User: The target is a sporulation protein from Oscillospiraceae, possibly a single domain of it.

Target sequence: MGDKKRLARAGLEVMDRLDLPGELAAGVGRMELVGDRQFYMEQHRGVLRYSTEVIDIAAANMTVRITGRELQLLAMTDRELRISGTITAIELLT

Starting binder: SEEEREKAERERIMILKIAVVVYKLIKKLEAKGIVESWEFVPSENEEGKVVVNIEIKLKNGKTIKLEFIVEDIEDPDEVEKIIKEEIKKYQ

Here is the predicted structure of the unmutated complex.
């Protein structure tokens, strides 16, 4: 029981790290979703549009659309942003 | 209550409006070589009011820290104006 849970978490972490080379090469930052409650993104180019249930975030050659309820900005820097709420969809719009 | 939920929703939207305006300003100032980095963090102050904390590090080594009480902001452009004024003090 515990060993399988530990291996699953370790496997997930390894997959996240394996995405780093592509992110650096394309100029597209890492994105993380923690359950359906938090979205994290690097190398954003700002928030393009927003409403009570949708937030559009610019990236290098796409728009990231977060759909949900009670979406709110937790933090934003020149490199990173975090959004919380109940997230029901994430779309990569090219 | 319904009134409390509606206020919370308005404040979440105002925070995003402020973030959009501030981001656009900061990108212009970064392009001019004035701003090195910045951070925008919504929070609550000691009185439990919703605030946004904005920290701006200038290329000349100075750091500006501002806190805005969200319910007191009627127009996000007011935040932009205050930031411009504060930055001018260090130029």
């Amino acid at each position: 029981m515990g060993d399988k849970k530990r291996l699953a978490r370790a496997g997930l972490e390894v997959m996240d790290r394996l995405d780093l080379p592509g992110e650096l090469a394309a100029g597209v930052g890492r994105m993380e979703l923690v359950g359906d409650r938090q979205f994290y993104m690097e190398q954003h180019r700002g928030v393009l549009r927003y409403s009570t249930e949708v937030i559009d975030i610019a990236a290098a050659n796409m728009t990231v659309r977060i759909t949900g309820r009670e979406l709110q900005l937790l933090a934003m820097t020149d490199r990173e942003l975090r959004i919380s709420g109940t997230i029901t969809a994430i779309e990569l719009l090219t | 209550s319904e009134e409390e939920r509606e206020k919370a929703e308005r404040e979440r939207i105002m925070i995003l409006k402020i973030a959009v305006v501030v981001y656009k300003l900061i990108k212009k100032l970064e392009a001019k070589g004035i701003v090195e980095s910045w951070e925008f963090v919504p929070s609550e102050n000691e009185e439990g009011k919703v605030v946004v904390n904005i920290e701006i590090k200038l290329k000349n080594g100075k750091t500006i820290k501002l806190e805005f009480i969200v319910e007191d902001i009627e127009d996000p452009d007011e935040v932009e104006k205050i930031i411009k004024e504060e930055i001018k003090k260090y130029q």

Advisor: All structures and binding changes here are computed predictions, not laboratory measurements.

User: Is binding preserved when the binder changes from F to H at position 40?

Advisor: Yes, it is predicted to be essentially preserved, so the starting design remains the current lead. F40, in the binder's first strand, rests against the target's L73 and M76 and shares a backbone hydrogen bond with M76. The more polar histidine loses the packing but keeps that bond. The binder's W38 also gains a backbone bond to the target's D78, which may compensate.

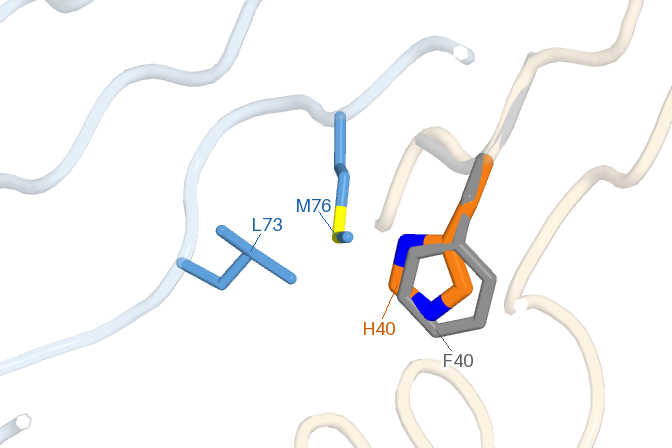
F to H at position 40, with the old side chain in gray, the new one in orange and the target's L73 and M76 in blue. Throughout, dashed lines are the polar contacts of just the one model drawn; the discussion ignores those that don't recur across predictions.

User: Tell me if Y to F at position 23, with E to D at position 39, compromises binding.

Advisor: Yes, predicted binding is compromised. Y23, in the binder's first helix, lies against the target's H44, R45, G46 and M76 and hydrogen-bonds to the R45 backbone. Strand residue E39 touches the target's T77. Phenylalanine lacks the bonding hydroxyl and aspartate has less reach, but the variant cannot be placed reliably, and either edit could be responsible.

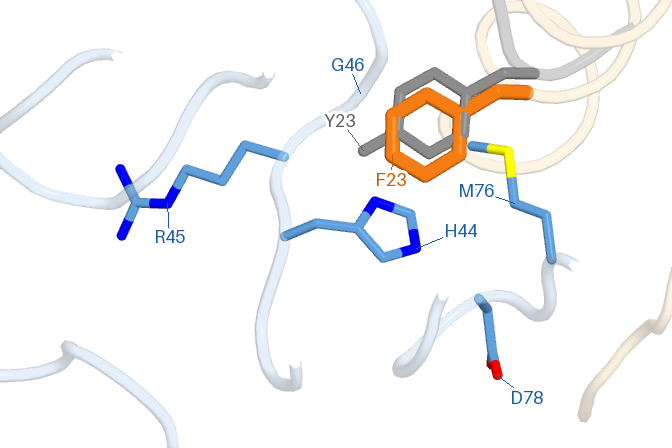
Y to F at position 23, near the target's H44, R45, G46 and M76.

User: How would binding shift with E to F at position 39 and F to W at position 40?

Advisor: It would likely weaken a great deal. Both edits add bulk to the strand that meets the target's L73, M76 and T77. Crowding could disturb the backbone pairing, though the variant's position is too uncertain to show this.

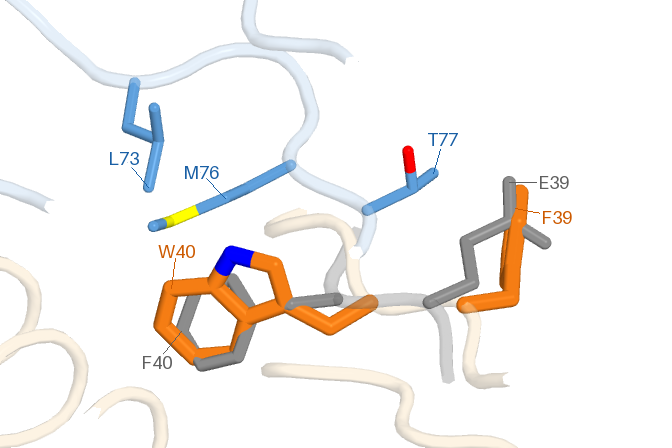
E to F at position 39 and F to W at position 40, overlaid on the earlier pose beside the target's L73, M76 and T77.

User: Would Y to D at position 23 be considered affinity-maturing?

Advisor: No, it erodes predicted affinity, and the binder has no dependable placement. Aspartate puts a short, charged group where a broad ring covered the target's H44 to G46 loop and M76. Losing that cover is a plausible cause.

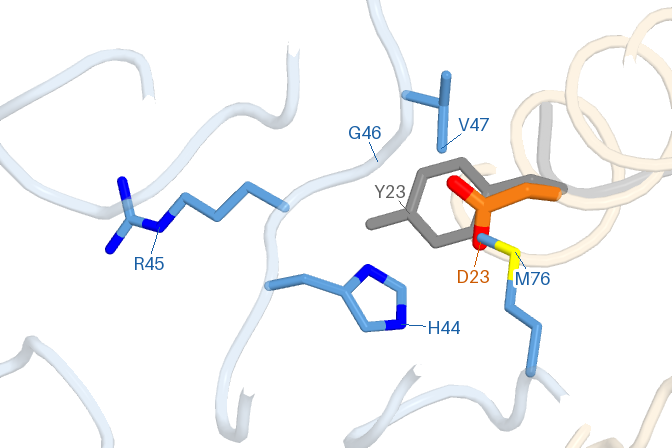
Y to D at position 23, beside the target's H44 to V47 and M76.

User: Is binding preserved with R to L at position 12 and V to L at position 20?

Advisor: No, predicted binding is greatly reduced. In the binder's helix, R12 lies along the target's E70 and Q72, while V20 fits against its V47 and Y50. One edit removes a positive charge near an acid, and the other enlarges a possibly snug side chain. With no trustworthy arrangement, neither can be singled out.

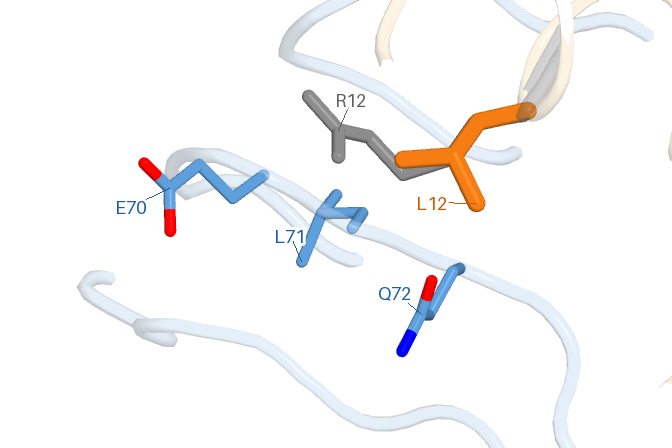
R to L at position 12, superimposed on the earlier pose near the target's E70, L71 and Q72.

User: Tell me if R to S at position 12, with I to M at position 13, compromises binding.

Advisor: Yes, severely, according to the prediction. Serine is probably too short to follow R12 to the target's E70 and Q72. Methionine replaces the branched helix residue touching the target's S51 and T52 with a more flexible one. Where either would settle is unclear.

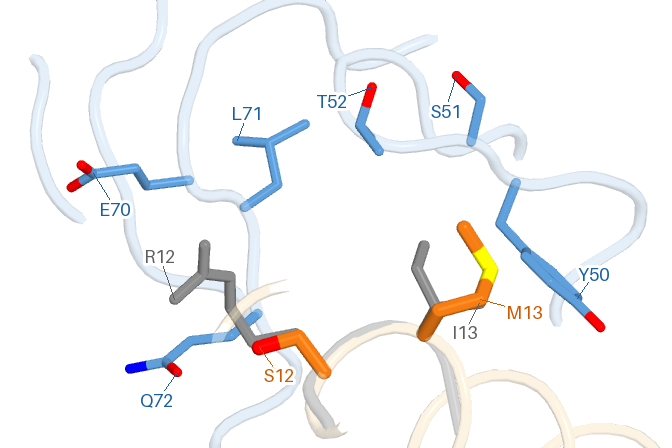
R to S at position 12 and I to M at position 13, overlaid on the earlier pose near the target's S51, T52, E70 and Q72.

User: How would binding shift with I to F at position 15 and E to F at position 39?

Advisor: It would probably weaken sharply. I15, in the helix, only grazes the target's L73, and E39 leans on its T77. Phenylalanine at 39 has now appeared in two much weaker variants, which makes it suspect, but each had a second edit and neither docks convincingly.

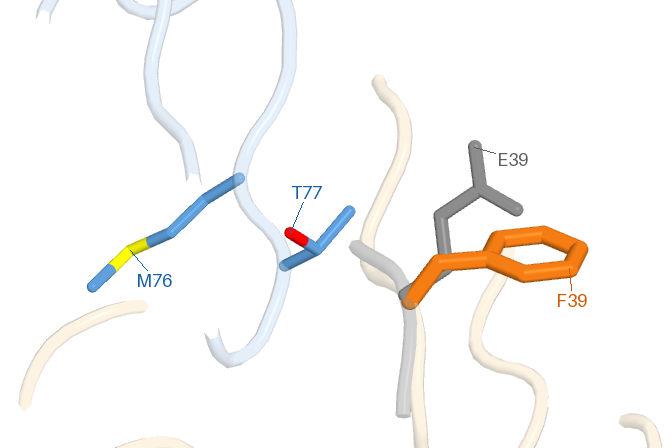
E to F at position 39, laid onto the earlier pose beside the target's M76 and T77.

User: Would I to Y at position 13, with E to R at position 36, count as affinity-maturing?

Advisor: No, predicted affinity falls. Tyrosine may be too large where I13 meets the target's S51 and T52. Strand residue E36 hardly reaches the target's D78, and although arginine could attract that acid, the modelled complex is too uncertain to reveal any pairing.

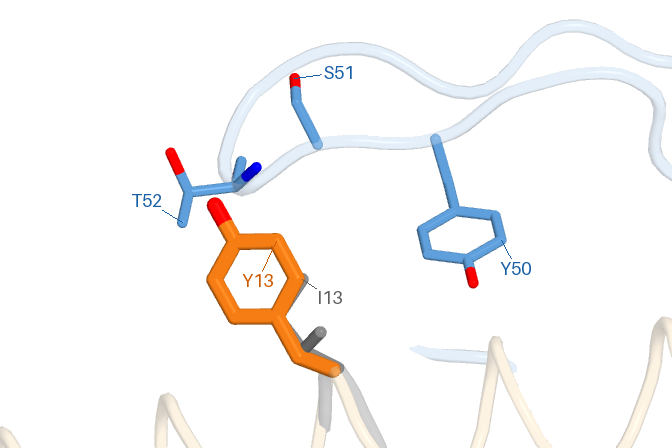
I to Y at position 13, superimposed on the earlier pose by the target's Y50, S51 and T52.

User: Is binding preserved with E to L at position 9 and W to S at position 38?

Advisor: Yes, it is essentially preserved in the prediction, and the current lead stays. Leucine in the helix touches the target's T52, as glutamate did. Serine in the strand gives up tryptophan's packing against the target's M76, T77 and D78, but a backbone hydrogen bond to D78 appears.

Elsewhere, the binder's R12 leaves the target's E70 and bonds to Q72, and the binder's E30 meets D78. The binder's I13 loses the target's S51, and Y23 loses its bond to the target's R45. These changes may roughly cancel.

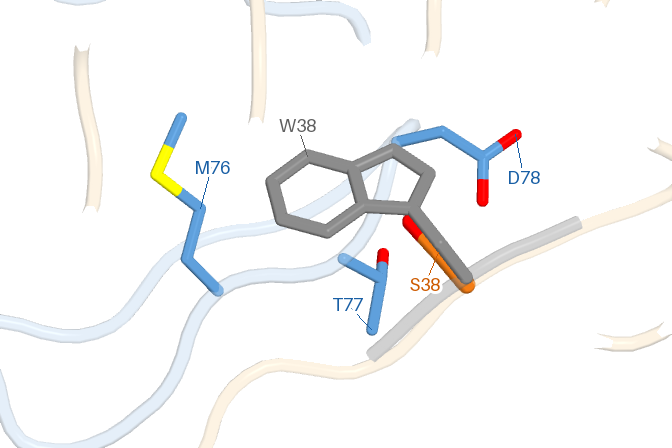
W to S at position 38, next to the target's M76, T77 and D78.

User: Tell me if R to A at position 12, with F to W at position 40, compromises binding.

Advisor: Yes, predicted binding is badly compromised, with no settled arrangement. Alanine removes the long chain beside the target's E70 and Q72, and tryptophan may crowd its L73 and M76. Every replacement of R12 so far accompanies a large predicted loss, though always with another edit.

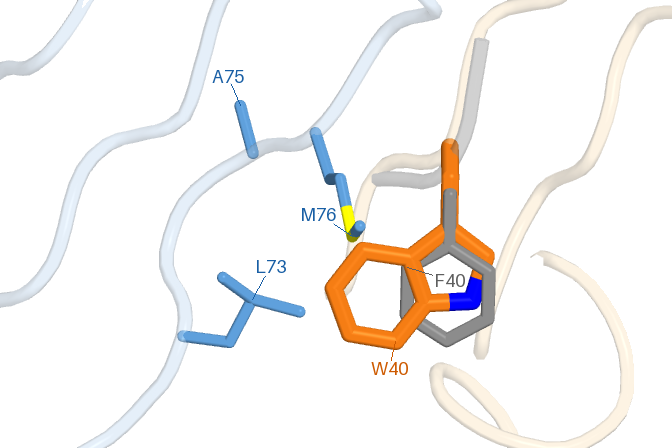
F to W at position 40, overlaid on the earlier pose near the target's L73, A75 and M76.

User: How would binding shift with L to I at position 16 and V to A at position 20?

Advisor: It would likely weaken. The helix uses L16 against the target's Y50 and I55, and V20 against its V47 and Y50. Moving one side chain's branch and shortening the other could loosen this hydrophobic fit, although the new contacts are unresolved.

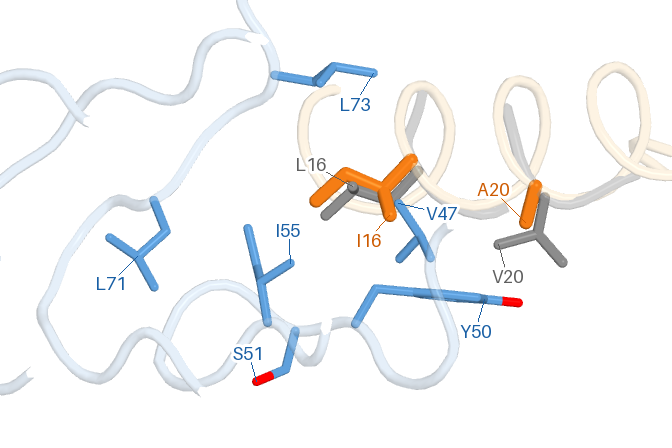
L to I at position 16 and V to A at position 20, facing the target's V47, Y50 and I55.

User: Would K to I at position 17 be considered affinity-maturing?

Advisor: No, it lowers predicted affinity and leaves the docking uncertain. K17 extends from the helix to the target's Y50. Lysine can lay its long chain along an aromatic ring while keeping its charge in water, which short, branched isoleucine probably cannot mimic.

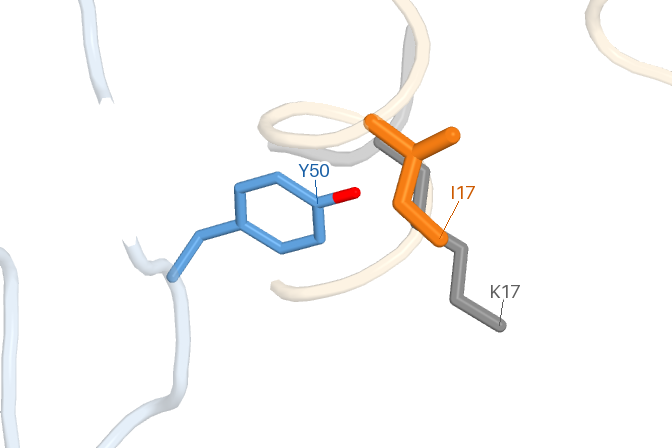
K to I at position 17, beside the target's Y50.

User: Is binding preserved with F to S at position 40?

Advisor: No, it is predicted to be reduced, and the complex is poorly defined. Serine removes the ring touching the target's L73 and M76. Histidine lost that packing harmlessly, so serine may instead be too small to steady the strand for its backbone bond.

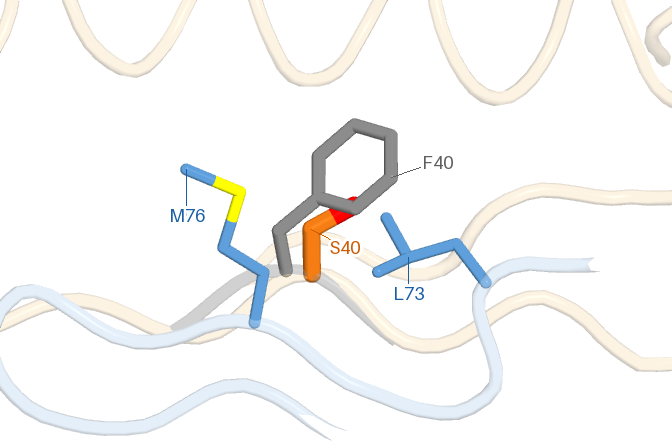
F to S at position 40, near the target's L73 and M76.

User: Tell me if L to A at position 29, with W to Y at position 38, compromises binding.

Advisor: It doesn't; it greatly strengthens predicted binding, and this variant becomes the current lead. Position 29, in the helix, has no steady target contact before or after. Tyrosine gives up tryptophan's contact with the target's M76, keeps T77 and D78, and adds a backbone hydrogen bond to D78. The smaller ring may seat the strand better, but such a bond also appeared in trials with no predicted gain, and alanine could help indirectly.

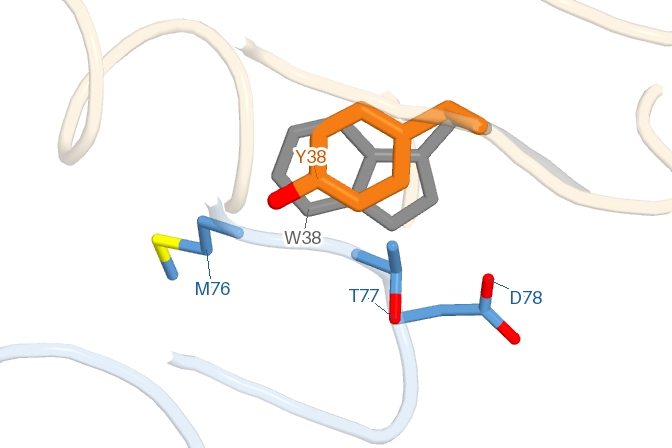
W to Y at position 38, alongside the target's M76, T77 and D78.

User: How would binding shift with Y to S at position 38 and F to V at position 40?

Advisor: It would likely weaken relative to the current lead. Serine only brushes the target's T77 and D78 and loses the bond to D78. Valine keeps the backbone bond with the target's M76 but loses the packing there and at L73. The binder's E30 gains contact with D78, yet shrinking both strand residues seems to cost more.

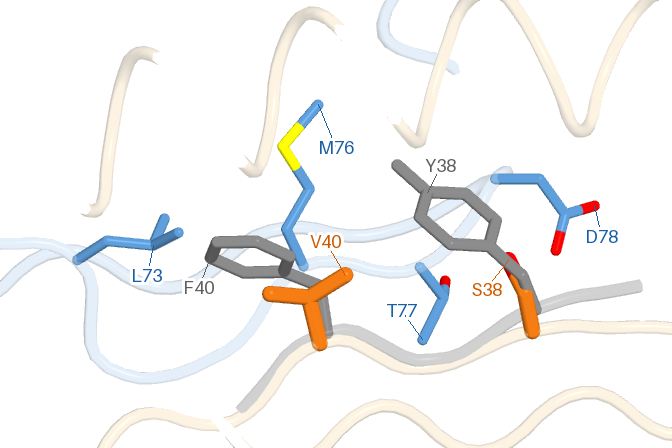
Y to S at position 38 and F to V at position 40, facing the target's L73, M76, T77 and D78.

User: Would E to R at position 39 count as affinity-maturing?

Advisor: Yes, it raises predicted affinity and is carried into the current lead. Both side chains rest on the target's T77, so the contacts don't explain the gain. Positive charge may suit the vicinity of the target's D78, though no salt bridge appears.

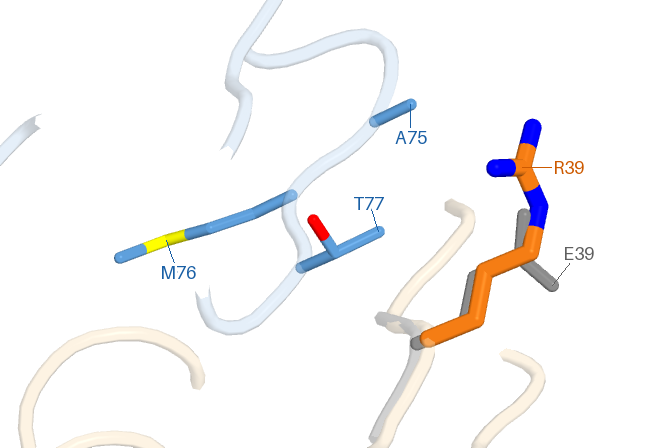
E to R at position 39, beside the target's A75, M76 and T77.

User: Is binding preserved with L to F at position 16 and F to L at position 40?

Advisor: It is predicted to be preserved and improved, so both edits join the current lead. L16 was touching the target's Y50, I55 and L73, and phenylalanine keeps these while reaching Q72. L40 loses the packing against the target's L73 and M76 but retains the backbone bond.

The binder's I15 now settles against the target's L73, and its E30 against D78. Meanwhile the binder's E9 loses a hydrogen bond to the target's T52, R12 leaves the target's E70, and I13 leaves T52. Fuller coverage by the helix may explain the gain, but neither edit is tested alone.

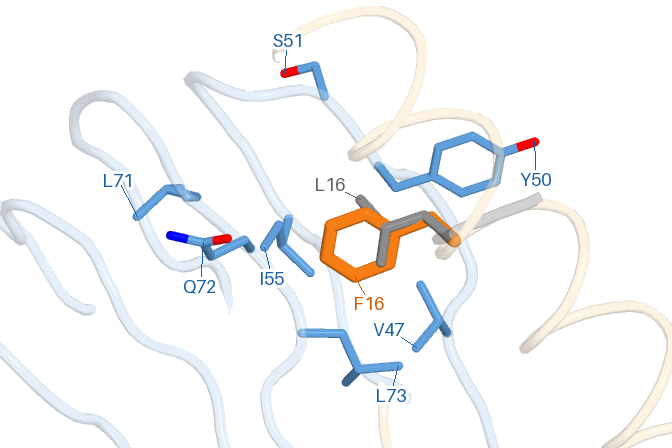
L to F at position 16, among the target's Y50, I55, Q72 and L73.

User: Which design is best overall, and what does this target want?

Advisor: That last variant is best, with far stronger predicted binding than the start. It carries F16, A29, Y38, R39 and L40.

Final binder: SEEEREKAERERIMIFKIAVVVYKLIKKAEAKGIVESYRLVPSENEEGKVVVNIEIKLKNGKTIKLEFIVEDIEDPDEVEKIIKEEIKKYQ

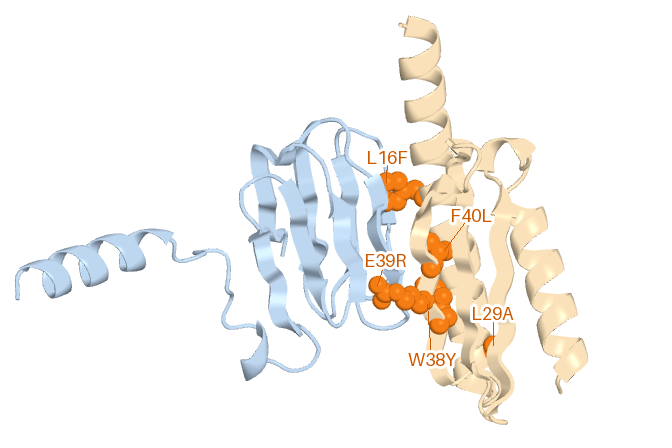
The final complex, with the target in pale blue, the binder in pale orange and the changed side chains as orange spheres.

The predictions favor a helix that covers the target's V47, Y50, I55 and L73 with hydrophobic side chains: phenylalanine at binder position 16, flanked by I13, I15 and compact V20. They also favor keeping the binder's long R12 by the target's Q72, K17 along Y50, and the Y23 ring over the H44 to G46 loop.

The binder's strand should hydrogen-bond to the target's M76 and D78 through its backbone, with tyrosine at 38, arginine at 39 and a mid-sized residue such as leucine at 40. The predictions disfavor aspartate at 23, isoleucine at 17 and serine at 40. On evidence from paired edits only, they also argue against replacing R12 or V20, or placing phenylalanine at 39 or tryptophan at 40.